Side-chain swaps in a minibinder against a Ruthenibacterium lactatiformans ASCH domain protein

Target, the ASCH domain-containing protein: MILPTLTIMQPYASLLANGKKRFETRYRRTSKRGLVAIHAGRGQYAPPTDEAQEKYFELIRQSKELTGISFPCLPRGYIVGVAQLVACEYIIDANEERAILTDKRNPESGVMEIRGEELQFGDFRKGRYAWIFENFFAAPEPIAALGKQGWWKTEVPDGWGK

Starting binder, 67 residues: MTKEEFEERLLRKIRKALKQAKEEGSEDDPEDIAYDTISNNVAHFFSLDFLSKEFKKKKKEIIKEFK

Modelled complex:
Amino acid sequence: MILPTLTIMQPYASLLANGKKRFETRYRRTSKRGLVAIHAGRGQYAPPTDEAQEKYFELIRQSKELTGISFPCLPRGYIVGVAQLVACEYIIDANEERAILTDKRNPESGVMEIRGEELQFGDFRKGRYAWIFENFFAAPEPIAALGKQGWWKTEVPDGWGK
Amino acid sequence: MTKEEFEERLLRKIRKALKQAKEEGSEDDPEDIAYDTISNNVAHFFSLDFLSKEFKKKKKEIIKEFK
């Protein structure tokens, strides 16, 4: 089956594919919904600030515990899984302990609060969007693919995501 | 790597991503492609305000080429 596909940096791609990470944070919203292929990008970029670097190093030290694979051995240039994209919410407030999300198009529907370990798996600063995933399926065998930006398409085995 | 060199490299990646998206008939807005490129090259860049005014100007010019 051909799926919409999203490129994500490691270790975030593997964390999303195994369901430890449920929220992908971005500077832009998306109207995409449904089953999505998760692609692990090839690049390894140094964080641009000391604070970003500290948060990233803390996460990569935990890669084997969180994913079963040490950070240097994580797949890159591969489809690592599929998950269901179910919502896109706006981050209206955040601190070290929690982020508060709302549906920007329907704020009367209430708010969602994110706490704990999830905050280590992304940048939840106010003004960004959280893309919410469910029904995670880690690829039994990752599929080699060259990464692209935005929504692109790739073919995955028909049984993935069941 | 200097801040200027980093910003020039990021602009090149944005332009490449926009060319590729156009060639493949992407339905994404070019501005969204540029933001996704930034996210995947500086995923924990703490603030977009850290990027220079010159970078922001050049980014807008590149995006306009693909609208």

The site on the target included a basic stretch around Arg26, Tyr27 and Arg28, the loop from Lys148 to Trp151, and a surface formed by Tyr12, Pro47 to Tyr56 and Gly122 to Arg125. The binder faced it with two helices and adjoining loops. All structures here were computed, and each swap's effect was inferred from the predicted interface rather than measured.

The first variant changed isoleucine 38 to proline in the binder's second helix, where the isoleucine grazed the target's Tyr27. It was predicted to impair binding severely. No reliable placement of the binder emerged, probably because proline, lacking a backbone NH, disrupted the helix.

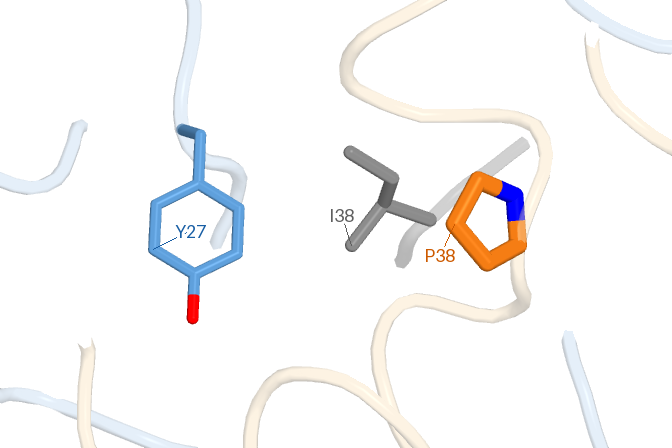
Isoleucine 38 to proline near Tyr27, laid onto the earlier pose, with the old side chain gray, the new one orange and target residues blue. Throughout, dashed lines are the polar contacts of just the one model drawn; the description keeps to bonds found in a majority of the models.

Swapping serine 47 to tryptophan replaced a loop residue in faint contact with the target's Arg125. Predicted binding weakened. The indole lay against the target's Tyr27, but the binder's Phe45 and Phe46 lost their backbone hydrogen bonds to Arg125, suggesting that the bulk displaced the loop.

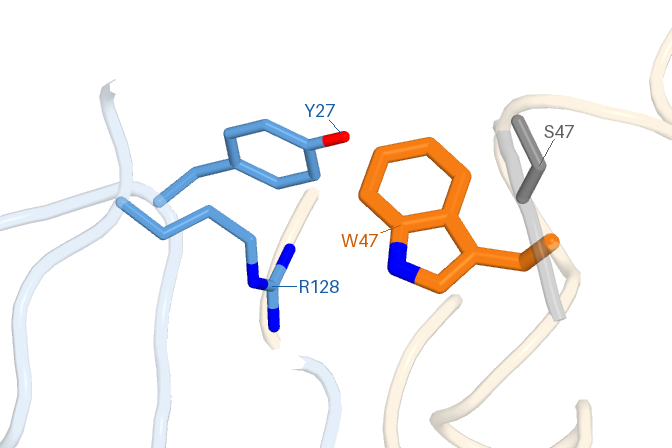
Serine 47 to tryptophan beside target Tyr27 and Arg128, with the old binder laid onto the new pose.

Next came serine 39 to asparagine, in the second helix, where the serine rested against the target's Arg26. This was predicted to improve binding and became the best design so far. Asparagine kept that contact, reached the target's Tyr27 and hydrogen-bonded to Arg128, so its longer amide probably spanned a gap that serine could not.

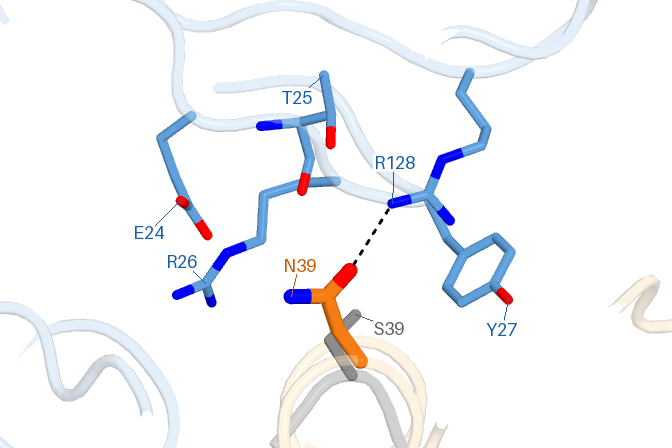
Serine 39 to asparagine with target Arg26, Tyr27 and Arg128.

With Asn39 in place, lysine 3 to phenylalanine altered a first-helix residue with no consistent target contact. Predicted binding was essentially unchanged, and the swap was dropped. The ring only brushed the target's Pro48, while the binder's Phe6 lost contact with that proline.

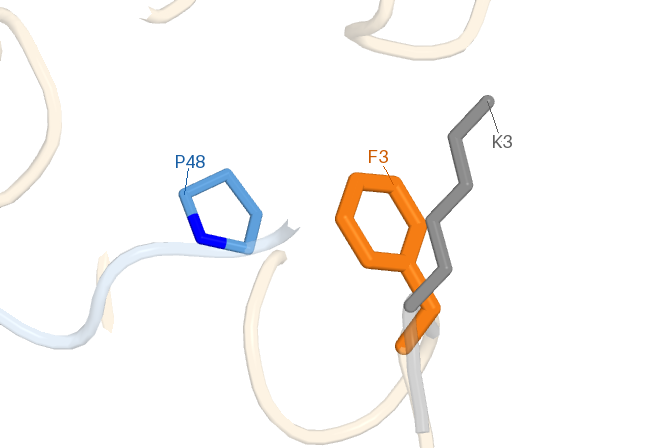
Lysine 3 to phenylalanine near target Pro48.

Asparagine 40 to glutamate changed a second-helix residue that touched the target's Met9 and hydrogen-bonded to Gln149 and the Thr7 backbone. The prediction was for much weaker binding. Glutamate kept the Met9 and Gln149 contacts but lost the bond to Thr7, plausibly because a carboxylate cannot donate to a backbone carbonyl as an amide can.

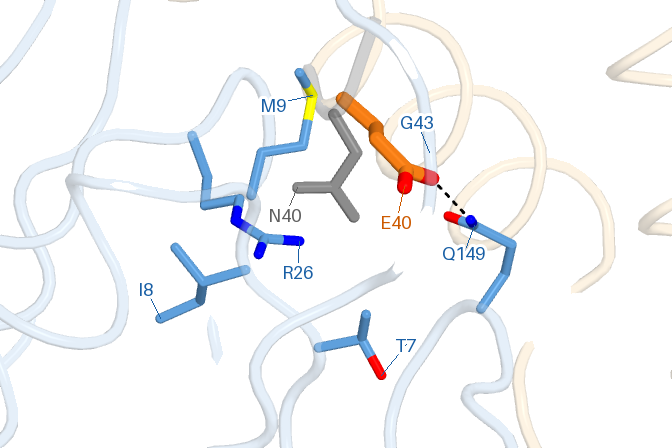
Asparagine 40 to glutamate among target Thr7, Met9 and Gln149.

In the same helix, aspartate 36 to glutamate lengthened a side chain that touched the target's Gly150 and formed salt bridges with Arg26 and Arg28. It was predicted to impair binding sharply. The complex could not be modelled with confidence even though the charge was preserved, which suggests a pocket with little spare room.

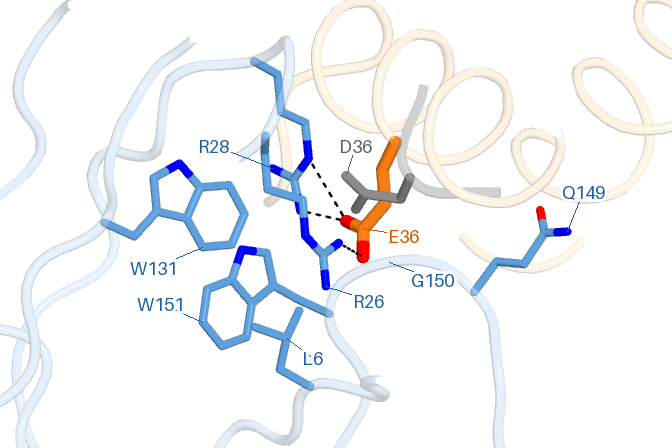
Aspartate 36 to glutamate with target Arg26, Arg28 and Gly150.

Histidine 44 to glycine removed a loop side chain lying against the target's Tyr12, Gly122 and Asp123, along with its hydrogen bond to the Asp123 backbone. Binding was predicted to improve, making this the best design so far. Glycine itself only skimmed Tyr12, but the binder's Val42 now met Pro48, and the backbones of its Ala43 and Phe45 bonded to Tyr12 and Arg125, although Phe46 lost its Arg125 bond. Glycine's small size and flexibility may have let the loop settle better.

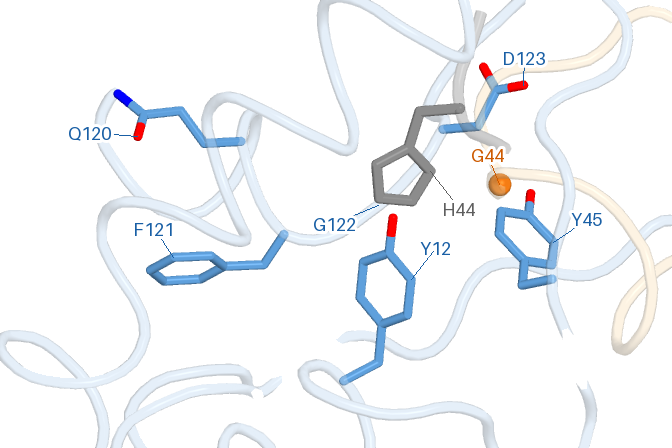
Histidine 44 to glycine beside target Tyr12, Gly122 and Asp123.

On the design carrying Asn39 and Gly44, serine 47 to glycine removed a side chain now resting on the target's Arg125. Predicted binding fell steeply. Only glancing contacts with Tyr27 and Arg125 remained, and the binder's Phe46 lost its backbone bond to Asp123. Since tryptophan also fared poorly, serine's particular size may help position this loop.

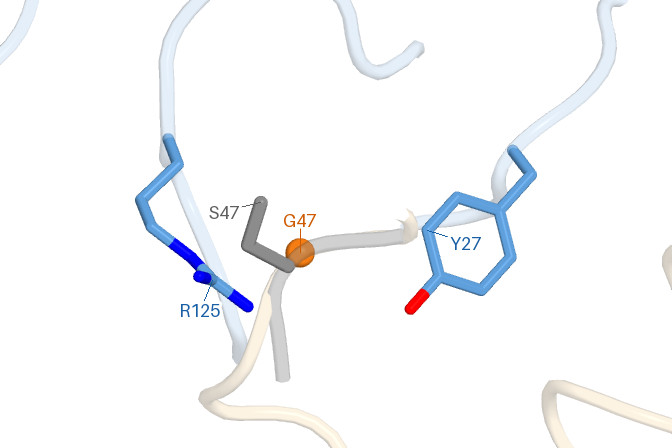
Serine 47 to glycine near target Tyr27 and Arg125.

Phenylalanine 45 to leucine replaced a loop residue nestled among the target's Ala52, Lys55, Gly122 and Asp123, its backbone bonded to Arg125. The swap was predicted to impair binding. Leucine retained only Ala52, and the binder's Ala43 lost its contacts too, so the broad ring probably anchored the loop.

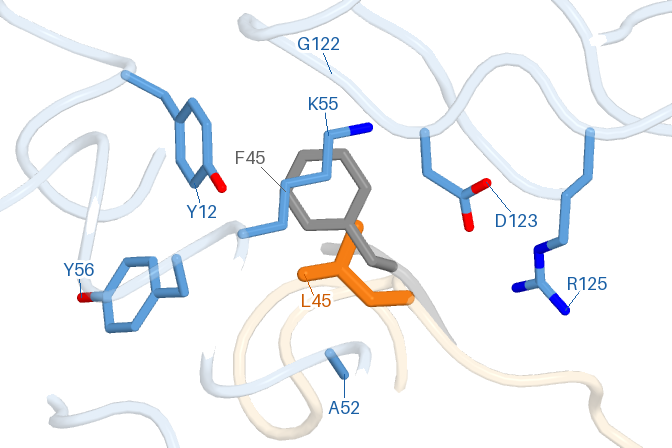
Phenylalanine 45 to leucine among target Ala52, Lys55, Gly122 and Asp123.

Aspartate 32 to asparagine neutralized a second-helix residue that formed a salt bridge with the target's Arg28. A large loss of binding was predicted. Asparagine still touched Arg28 but made no salt bridge, and with the shape nearly unchanged, the missing charge was the likely cause.

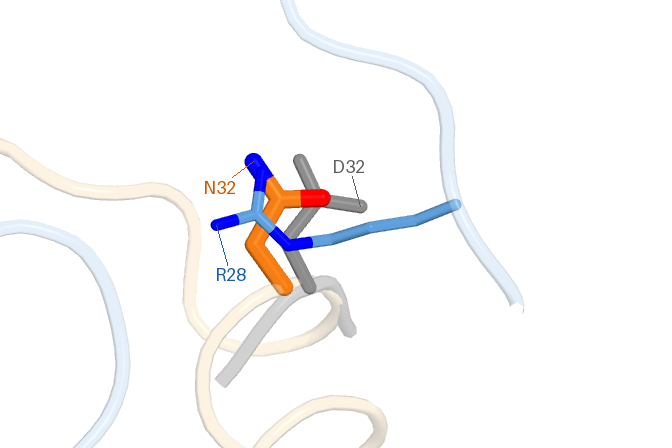
Aspartate 32 to asparagine beside target Arg28.

Another variant changed phenylalanine 50 to asparagine, at a loop position covering the target's Thr49. Modelled binding was weaker. Asparagine found no steady partner, and the binder's Phe6 and Val42 left the target's Pro48, suggesting that the ring had supported a wider nonpolar patch.

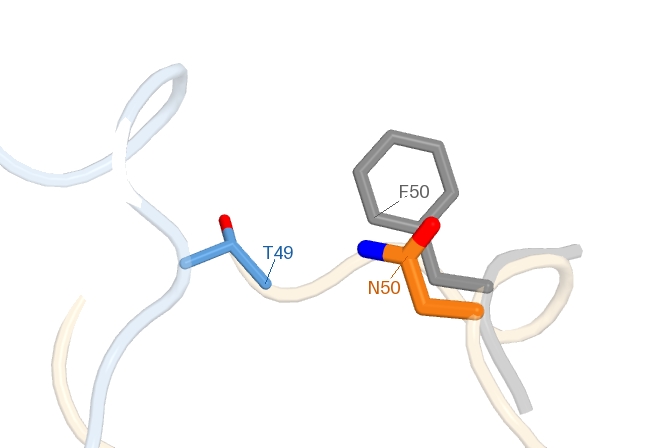
Phenylalanine 50 to asparagine near target Thr49.

Alanine 43 to leucine enlarged a loop residue that touched the target's Pro47 and Tyr56 and bonded to Tyr12 through its backbone. This was predicted to impair binding. Leucine added contacts with the target's Tyr45 and Ala52 but lost the Tyr12 bond, so the extra bulk may have shifted the backbone.

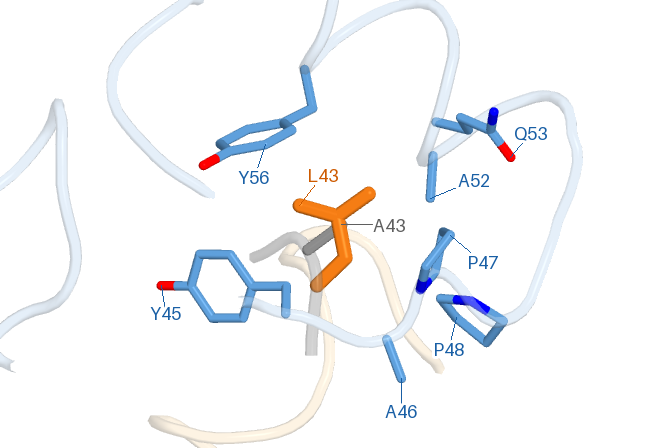
Alanine 43 to leucine among target Tyr45, Pro47, Ala52 and Tyr56.

Phenylalanine 50 to glutamate put a charge where the ring met the target's Thr49. Predicted binding declined. Glutamate made no lasting contact, and the binder's Ala43 and Phe45 lost their backbone bonds to the target, as though the loop had loosened without the ring.

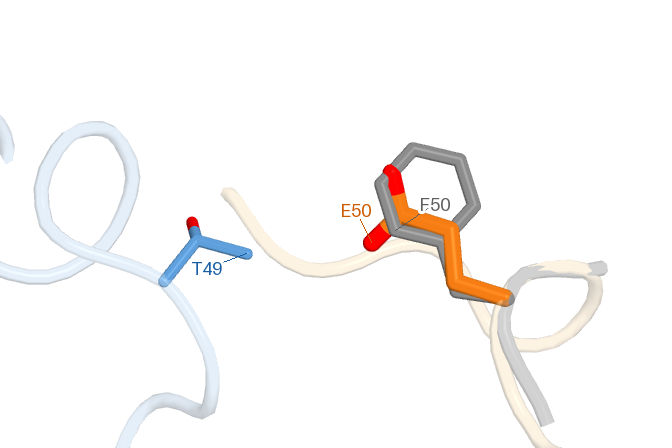
Phenylalanine 50 to glutamate near target Thr49.

Aspartate 36 to tyrosine replaced the acid that bridged the target's Arg26 and Arg28 and now also bonded to the Gly150 backbone. Binding was predicted to suffer badly. As with glutamate, no dependable complex was found, consistent with a pocket suited to a short acid.

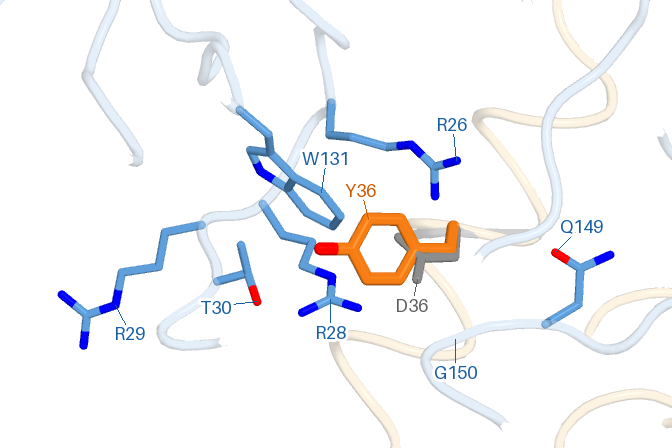
Aspartate 36 to tyrosine, laid onto the earlier pose, with target Arg26, Arg28 and Gly150.

Phenylalanine 50 to histidine offered the target's Thr49 a smaller, more polar ring. It was predicted to impair binding. Histidine made only slight contact with Thr49, and the binder's Phe46 lost that threonine altogether. All three replacements pointed toward a need for nonpolar bulk.

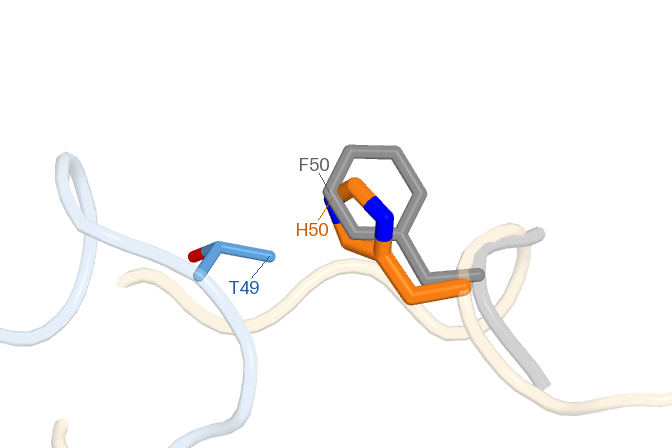
Phenylalanine 50 to histidine near target Thr49.

Serine 47 to tyrosine put a phenol where the serine leaned on the target's Arg125. Predicted binding was far weaker. Tyrosine held no steady contact, and the binder's Tyr35 and Ile38 lost the target's Arg28 and Tyr27, respectively. Serine again seemed the better fit, though the contacts did not explain why tyrosine cost more than tryptophan had.

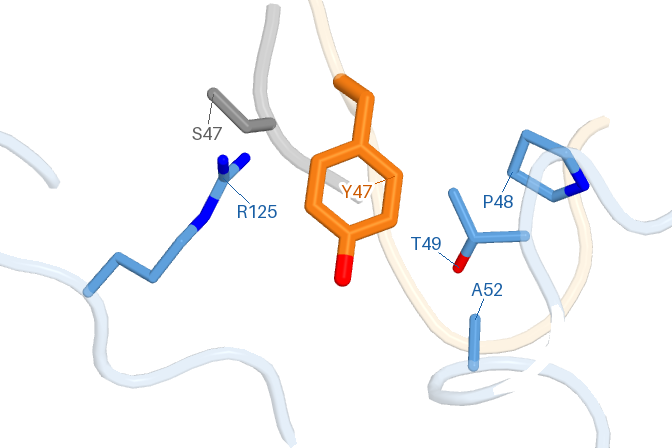
Serine 47 to tyrosine with target Pro48, Thr49 and Arg125.

Phenylalanine 46 to tyrosine added a hydroxyl to a loop residue that lay against the target's Pro48 and Thr49, with backbone bonds to Tyr27 and Asp123. The change was predicted to impair binding. Tyrosine kept Pro48 and Tyr27 but lost Thr49 and Asp123, perhaps because the ring moved to accommodate the hydroxyl.

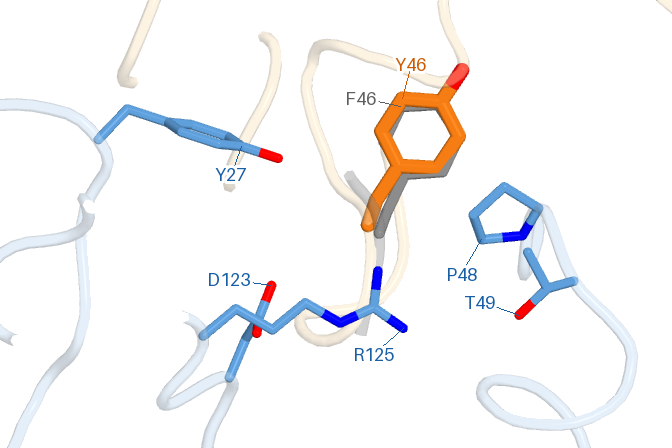
Phenylalanine 46 to tyrosine with target Tyr27, Pro48, Thr49 and Asp123.

The best design overall carried serine 39 to asparagine and histidine 44 to glycine. Its interface was modelled with confidence, and it was predicted to bind far better than the start.

Final binder: MTKEEFEERLLRKIRKALKQAKEEGSEDDPEDIAYDTINNNVAGFFSLDFLSKEFKKKKKEIIKEFK

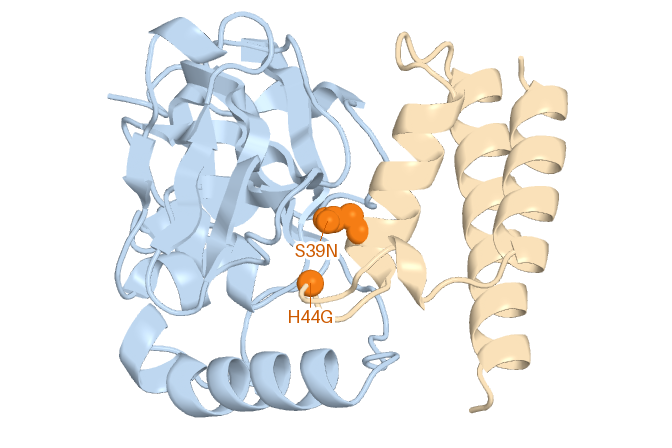
The final complex, with the target pale blue, the binder pale orange and the changed side chains as orange spheres.

For this target, the predictions favor an intact binder helix presenting short acids and amides: Asp32 for the target's Arg28, Asp36 between Arg26 and Arg28, Asn39 toward Arg128, and Asn40 toward Thr7 and Gln149. In the following binder loop, they favor small residues at Ala43, Gly44 and Ser47, with phenylalanines at 45, 46 and 50 covering the target's surface around Pro48, Thr49 and Ala52. They disfavor proline at 38, a neutral amide at 32, larger side chains at 36 or 43, glutamate at 40, glycine or large rings at 47, and smaller or more polar replacements for the loop's phenylalanines.